# Side-chain swaps in an antibody Fv against a Piscirickettsiaceae antidote protein

The surface this antibody Fv covers combines an extended stretch near the target's N terminus with neighbouring helices that present aromatic, aliphatic and charged side chains. The target is a putative addiction module antidote protein from Piscirickettsiaceae, possibly just one domain of it. Every structure and outcome here comes from computation, with no affinities measured.

Target sequence: MKTKPYNPFDHLLNRDEISEYLTAAIEDDDPTVFITALGHVIRHKGVAATAKESGLNRESLYKFISGKTKPQWNTVSKLTHSMGVKLTASM

Starting Fv: VH: EVQLQQSGTVLARPGASVKMSCEASGYTDIYDFAHWLKKRPGQGLEWIGTILLHAGLSSYNQRFKGKAKLTAVTSTSTAYMELSSLTNEDSAVYYCTRMLLPDDDYWVIYYWGQGTTLTVSS VL: DIQMTQTTSSLSASLGDRVTISCRASQDIYNYLTWYQQKPDGTVKLLIYYASKLQSGVPSRFSGSGSGTDYSLTISNLEQEDVANYFCQQHYTEPLTFGGGTKLEIK

The predicted pose of the binder on its target:
Amino acid sequence: MKTKPYNPFDHLLNRDEISEYLTAAIEDDDPTVFITALGHVIRHKGVAATAKESGLNRESLYKFISGKTKPQWNTVSKLTHSMGVKLTASM
Amino acid sequence: EVQLQQSGTVLARPGASVKMSCEASGYTDIYDFAHWLKKRPGQGLEWIGTILLHAGLSSYNQRFKGKAKLTAVTSTSTAYMELSSLTNEDSAVYYCTRMLLPDDDYWVIYYWGQGTTLTVSS
Amino acid sequence: DIQMTQTTSSLSASLGDRVTISCRASQDIYNYLTWYQQKPDGTVKLLIYYASKLQSGVPSRFSGSGSGTDYSLTISNLEQEDVANYFCQQHYTEPLTFGGGTKLEIK
Repeated sequence: MKTKPYNPFDHLLNRDEISEYLTAAIEDDDPTVFITALGHVIRHKGVAATAKESGLNRESLYKFISGKTKPQWNTVSKLTHSMGVKLTASM
Repeated sequence: EVQLQQSGTVLARPGASVKMSCEASGYTDIYDFAHWLKKRPGQGLEWIGTILLHAGLSSYNQRFKGKAKLTAVTSTSTAYMELSSLTNEDSAVYYCTRMLLPDDDYWVIYYWGQGTTLTVSS
Repeated sequence: DIQMTQTTSSLSASLGDRVTISCRASQDIYNYLTWYQQKPDGTVKLLIYYASKLQSGVPSRFSGSGSGTDYSLTISNLEQEDVANYFCQQHYTEPLTFGGGTKLEIK
């Protein structure tokens, strides 16, 4: 039987909570906050599944979630679109 | 260098409420999970709950539901805990903590505040 | 809830000694166990995670072992700075639970 350590996201992330989490992250003045938050959601949902849905190769996705790269917007857009994350603007 | 500064000692009467704070400095690049812990003499630490500061999402130990309420202000990286309907059983030292990832997918409690002493007496 | 038990509440040893502190879980926690050191000034430091992995910056005289329900922290070549309270924490599931601690003194 496979086991895993405590992950605080396991108790906090349903669809509405993921939306609220990402919304709070994108509203931060530091743009890397959203990238990190998206990486955590990908890690929680599964890298293999996200790669399949987004069409990104697994190597690119691991680099994204490592937090050590500055991804192009095109990559961010593909990920959010494939995950069903809708980004909206308001004024 | 991450530092957690908790609010000062509180003396309260039974039935009152208290709100204590925990401000992090140097903790700006990592998602803020704050855990609150209770320490009474002769007992191990008890986990009260956790809050994700940026989203205001909380998970509670069932023993503390209705007793503790966790909130946060993200602009100052400050977590708050309110304890209500105080009794002598609430007299304790309360710790605020933050997490770190020493390995991929392995979150640990790592940063600790200095503790806030609450004394409830009539 | 998973109960964590440290049956030894205090322990006295000499400089240079090797000591072992025990921690028992009420059920299998699959090595998801952390050890913490709380010094007399109140500061808390993570020593060991995943039962046996040494945290960065922690001296190698600290080691962790065990599996299933029985876990141990071993401190070799005791130094004066090791005077502290040592407690375990299961890192498997909510609610997170902690051992009662073992205070180490040096004679």

Numbering is sequential along each chain. The starting design is the initial running best.

## Heavy-chain Y31S and light-chain H91A

With Y31S and H91A together, predicted binding is unchanged. Heavy-chain Tyr31, in CDR-H1, rests against target Thr36 and His40, while serine finds no stable partner. Light-chain position 91, in CDR-L3, stops packing on target Tyr6 but keeps its backbone hydrogen bond to it. Neither ring seems essential here.

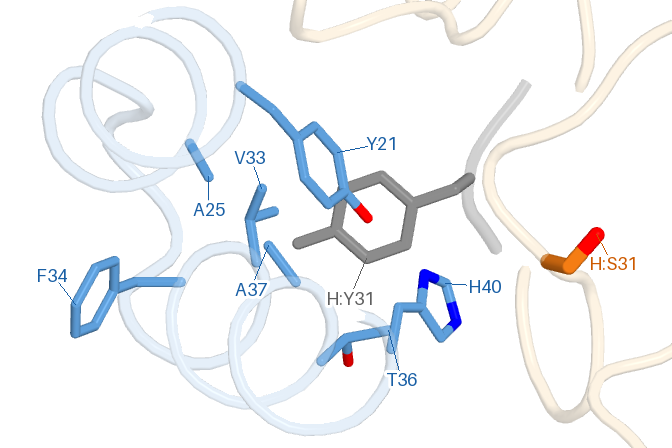
Heavy-chain Y31S near target Thr36 and His40, with the old side chain gray, the new one orange and target residues blue. Throughout, dashed lines are the polar contacts of just the one model drawn; some don't hold up in repeat predictions, and the text doesn't count them.

## Light-chain E94Y

E94Y is predicted to weaken binding. Light-chain Glu94 hydrogen-bonds to target Tyr6 and His11 and lies against both. The variant cannot be placed reliably, so any explanation is tentative, but a bulky ring may be a poor substitute for a carboxylate that accepts hydrogen bonds.

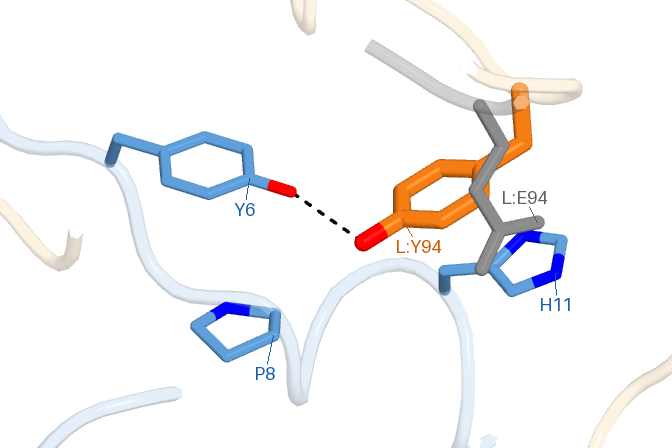
Light-chain E94Y with target Tyr6, Pro8 and His11.

## Heavy-chain H54F

H54F is predicted to be harmless. Heavy-chain His54, in CDR-H2, only grazes target Ala24 and Asp28. Phenylalanine settles against target Tyr21, Ala25 and Val33, a sensible hydrophobic match that brings no evident gain.

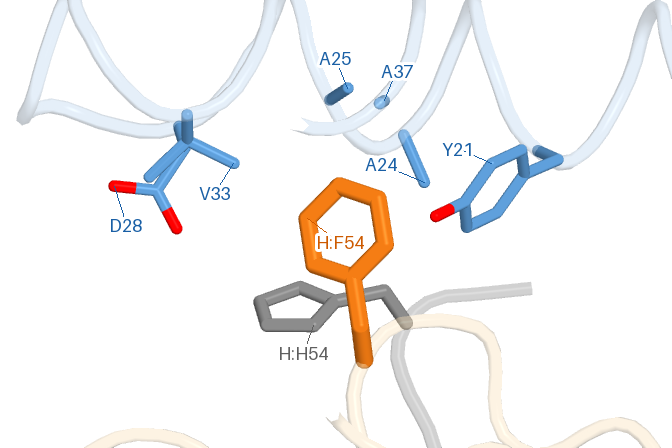
Heavy-chain H54F near target Tyr21, Ala25 and Val33.

## Heavy-chain H54M

H54M also leaves predicted binding unchanged. Methionine reaches target Ala25 and Val33, improving on histidine's glancing contact, yet extra nonpolar packing here seems to count for little.

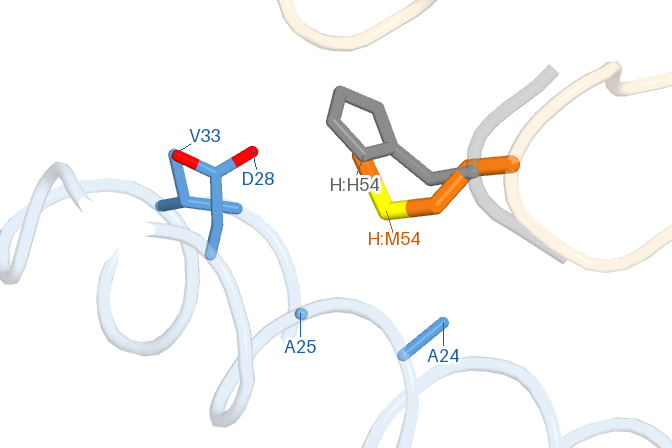
Heavy-chain H54M near target Ala25 and Val33.

## Light-chain Y32F

The predicted effect of Y32F is neutral. Light-chain Tyr32, in CDR-L1, hydrogen-bonds to target Thr3 and the backbone of Thr3 and Lys4. Phenylalanine gives up those bonds but still covers target Thr3, Lys4 and Pro5, suggesting that the hydroxyl is dispensable.

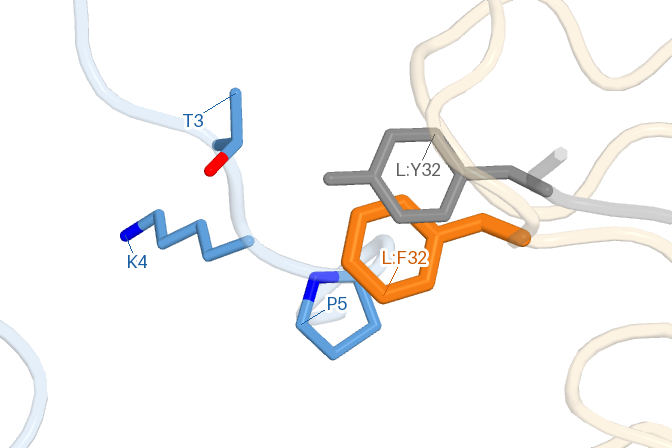
Light-chain Y32F with target Thr3, Lys4 and Pro5.

## Heavy-chain Y31V and F33V

Combining Y31V and F33V is predicted to be harmless. Val31 loses tyrosine's hold on target Thr36 and His40. Heavy-chain Phe33 touches target Pro8, Phe9 and Leu12, and valine retains Pro8 and Phe9. Heavy-chain Leu52 also reaches Phe9, perhaps compensating.

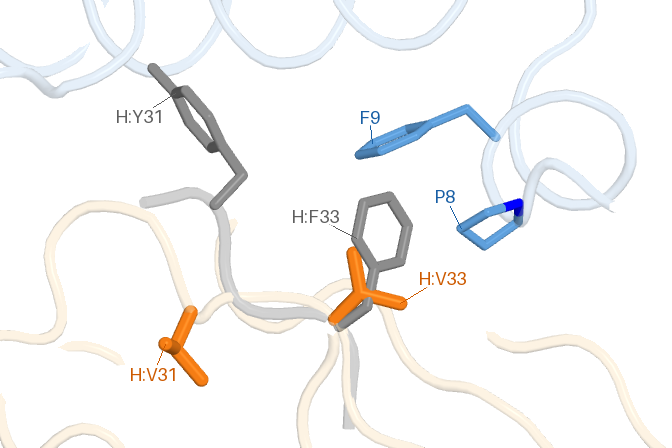
Heavy-chain Y31V and F33V with target Pro8 and Phe9, the old binder overlaid on the new pose.

## Heavy-chain Y31M and F33E

Predicted binding holds steady with Y31M and F33E. Met31 has no lasting contact, and Glu33 merely brushes target Pro8. The pose shifts: heavy-chain Leu52 trades target Tyr21 for Phe9 and Leu13, heavy-chain His54 picks up Tyr21, and heavy-chain His35 leaves target Tyr6. This repacking may offset the lost rings.

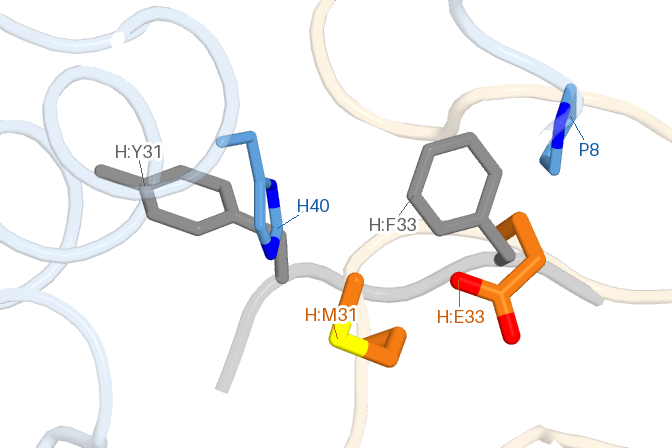
Heavy-chain Y31M and F33E with target Pro8 and His40, the old binder overlaid on the new pose.

## Heavy-chain F33Y and light-chain Y30S

F33Y with Y30S has a negative predicted effect. One swap adds a hydroxyl to the ring facing target Pro8, Phe9 and Leu12, and the other removes a ring from target Thr3. No trustworthy pose emerges, and neither swap can be singled out.

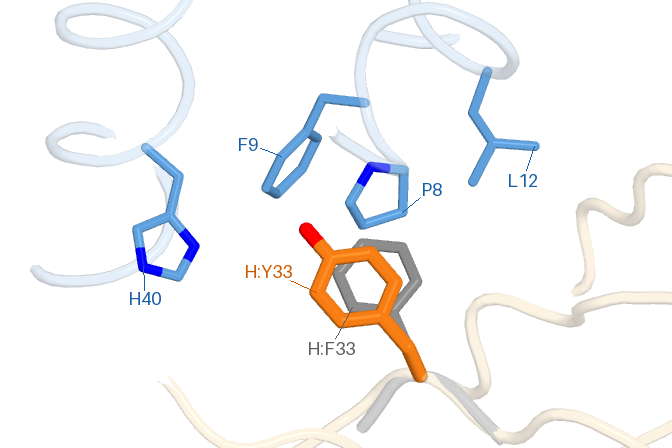
Heavy-chain F33Y near target Pro8, Phe9 and Leu12, the variant overlaid on the earlier design's pose.

## Heavy-chain Y106W

Y106W makes no appreciable difference to predicted binding. Either ring at this CDR-H3 position lies against target Pro5, and the larger one finds no further partner. The starting design remains the running best.

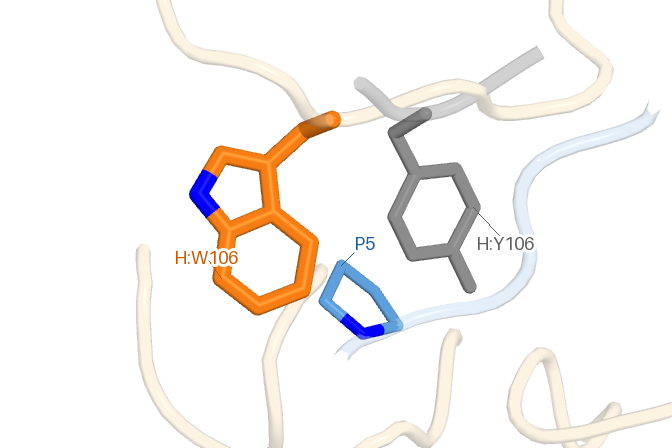
Heavy-chain Y106W with target Pro5.

## Light-chain Y92K

Y92K is predicted to strengthen binding and becomes the running best. Light-chain Tyr92 only skims target Thr3 through Tyr6, whereas the flexible lysine hydrogen-bonds to the backbone of target Lys4. Elsewhere, heavy-chain Tyr31 gains target Gly39 and Ile65, including a hydrogen bond to the Ile65 backbone, and heavy-chain Leu52 leaves target Tyr21. The benefit may therefore be partly indirect.

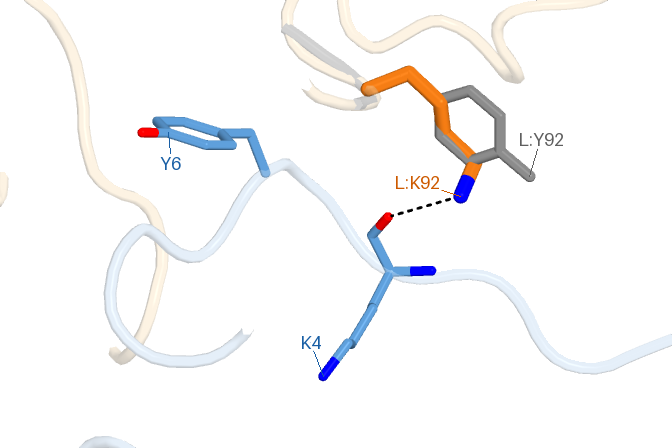
Light-chain Y92K with target Lys4 and Tyr6, the old binder overlaid on the new pose.

## Heavy-chain Y31I

Y31I reduces predicted binding. In the running best, heavy-chain Tyr31 sits among target Phe9, Gly39, His40, Arg43 and Ile65, hydrogen-bonding to the Gly39 and Ile65 backbones. Isoleucine lacks those bonds and touches target Phe9, Tyr21 and His40. Heavy-chain Asp104 also loses a salt bridge to target Arg58, so the cost may extend beyond CDR-H1.

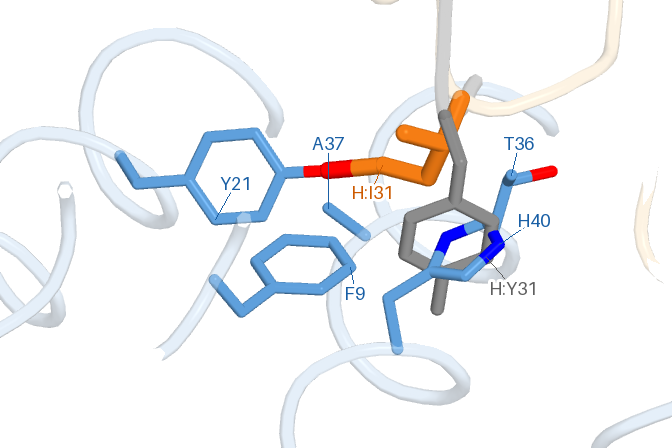
Heavy-chain Y31I near target Phe9, Tyr21 and His40, the old binder overlaid on the new pose.

## Heavy-chain Y31F and D104E

Together, Y31F and D104E are predicted to be harmful. Phe31 keeps target Phe9, His40 and Arg43 but loses Gly39 and Ile65. Heavy-chain Asp104 pairs with target Arg58 and hydrogen-bonds to target Tyr62, while the longer glutamate holds neither despite its identical charge. Either loss could be responsible.

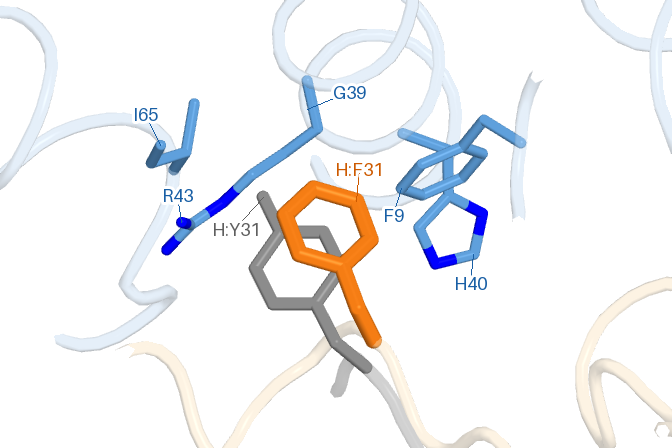
Heavy-chain Y31F with target Phe9, Gly39, His40, Arg43 and Ile65.

## Heavy-chain Y31A

Y31A greatly improves predicted binding and joins Y92K in the running best. Alanine keeps only target Phe9 and Arg43, but its neighbours engage: heavy-chain Thr28 meets target Lys68, heavy-chain Asp29 forms a salt bridge with target Arg43, and heavy-chain Ile30 packs against target Gly39.

A small side chain probably lets the whole loop settle closer. That would explain why alanine can give up tyrosine's hydrogen bonds while bulkier isoleucine fares worse. Serine brought no gain earlier, but it came with another swap and without Y92K.

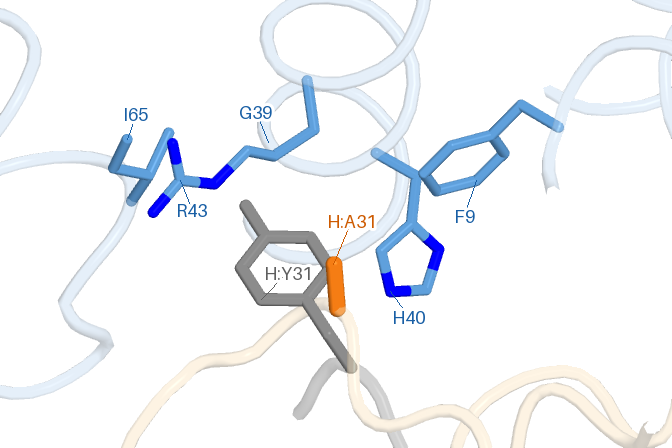
Heavy-chain Y31A with target Phe9, Gly39, His40, Arg43 and Ile65.

## Heavy-chain H54F and light-chain H91V

H54F with H91V is predicted to be helpful, and both carry into the running best. Heavy-chain His54 now touches target Thr36, and phenylalanine extends that contact to Val33 and His40. Light-chain Val91 drops histidine's packing on target Tyr6 but preserves the backbone hydrogen bond. H54F alone was neutral in the starting design, so the gain could reflect its new surroundings, H91V, or both.

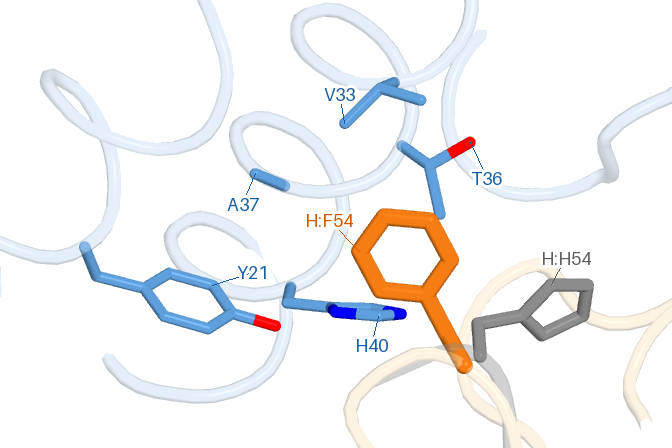
Heavy-chain H54F near target Val33, Thr36 and His40.

## Heavy-chain D29Q

D29Q is predicted to weaken binding sharply. Neutral glutamine loses the salt bridge to target Arg43 and finds no consistent partner. Heavy-chain Thr28 leaves target Lys68, and heavy-chain Ile30 slides from target Gly39 to Ala37, losing its backbone hydrogen bond to target His40. The charge pair appears to anchor the loop.

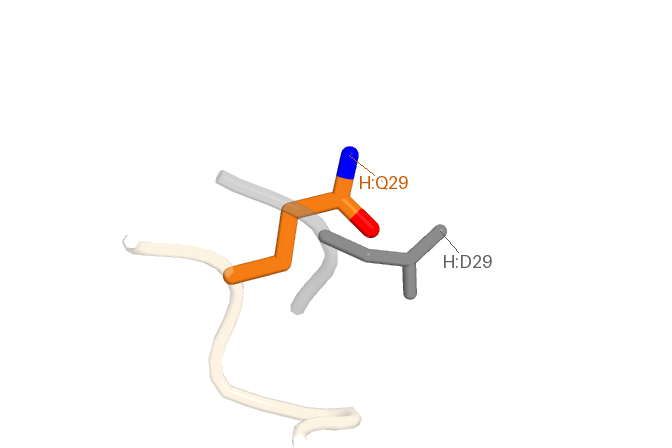
Heavy-chain D29Q, the old binder overlaid on the new pose, with no target residue near enough to draw.

## Heavy-chain D29F

The predicted effect of D29F is strongly negative. Phenylalanine touches target Thr36 in place of the Arg43 salt bridge, and the same neighbouring contacts disappear. The pose shifts, bringing heavy-chain Leu52 and Phe54 onto target Tyr21. Hydrophobic packing apparently cannot replace the charge pair.

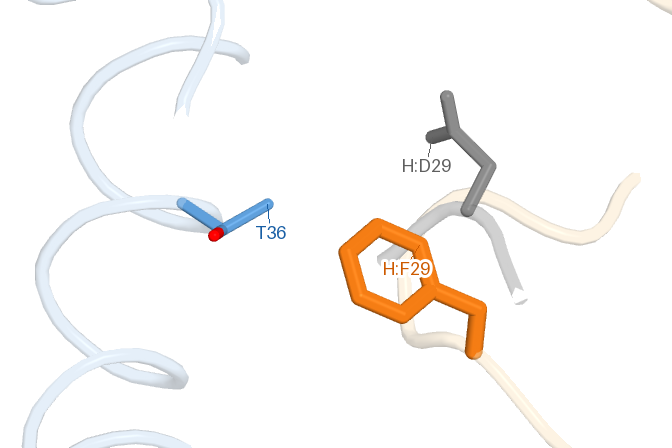
Heavy-chain D29F with target Thr36, the old binder overlaid on the new pose.

## Heavy-chain F54L and D104I

Predicted binding is much reduced by F54L with D104I. Position 54 moves from target Val33, Thr36 and His40 to Tyr21, Ala24 and Ala25. Ile104 forfeits target Arg58 and Tyr62 and just grazes Arg43. Heavy-chain Asp29 loses its salt bridge too, suggesting broad disruption that cannot be assigned to either swap alone.

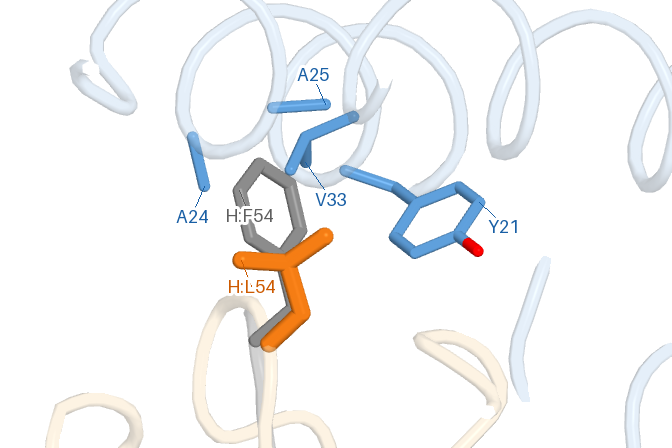
Heavy-chain F54L with target Tyr21, Ala24, Ala25 and Val33, the old binder overlaid on the new pose.

## The resulting design

The best design carries heavy-chain Y31A and H54F with light-chain H91V and Y92K. Its modelled interface is confident, and its predicted binding is far better than the starting design's.

Final Fv: VH: EVQLQQSGTVLARPGASVKMSCEASGYTDIADFAHWLKKRPGQGLEWIGTILLFAGLSSYNQRFKGKAKLTAVTSTSTAYMELSSLTNEDSAVYYCTRMLLPDDDYWVIYYWGQGTTLTVSS VL: DIQMTQTTSSLSASLGDRVTISCRASQDIYNYLTWYQQKPDGTVKLLIYYASKLQSGVPSRFSGSGSGTDYSLTISNLEQEDVANYFCQQVKTEPLTFGGGTKLEIK

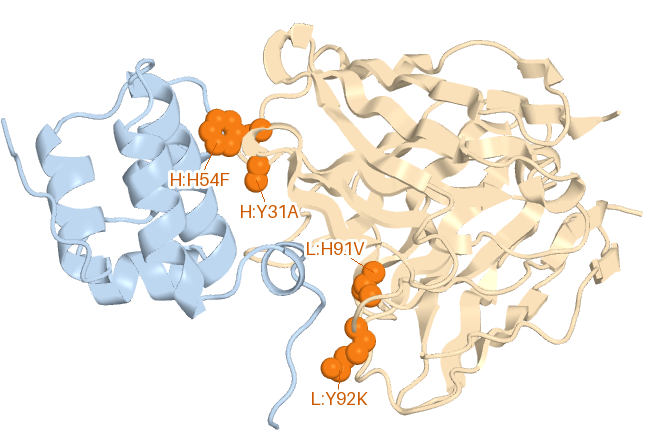
The whole final complex, with the target pale blue, the binder pale orange and side chains that differ from the start as orange spheres.

## What this target wants from a binder

Along the target's N-terminal stretch, the predictions favor rings at light-chain 32 and heavy-chain 106, a backbone hydrogen bond from light-chain 91, and glutamate at light-chain 94 beside target Tyr6 and His11. Light-chain 92 does better with lysine than tyrosine, although its hydrogen bond is not evident in the final model. Heavy-chain Phe33 and Trp107 cover target Pro8 and Phe9, though the former tolerated some swaps and the latter is untested.

On the helices, the predictions favor aspartate at heavy-chain 29 facing target Arg43, supported by a small alanine at heavy-chain 31. With less certainty, they favor heavy-chain Asp104 against target Arg58 and Tyr62, and heavy-chain Phe54 against target Val33, Thr36 and His40.

The predictions argue against removing the charge at heavy-chain 29, crowding heavy-chain 31 or putting tyrosine at light-chain 94, and suggest caution in replacing heavy-chain Asp104. Extra packing around target Tyr21 and Ala25 shows no predicted benefit.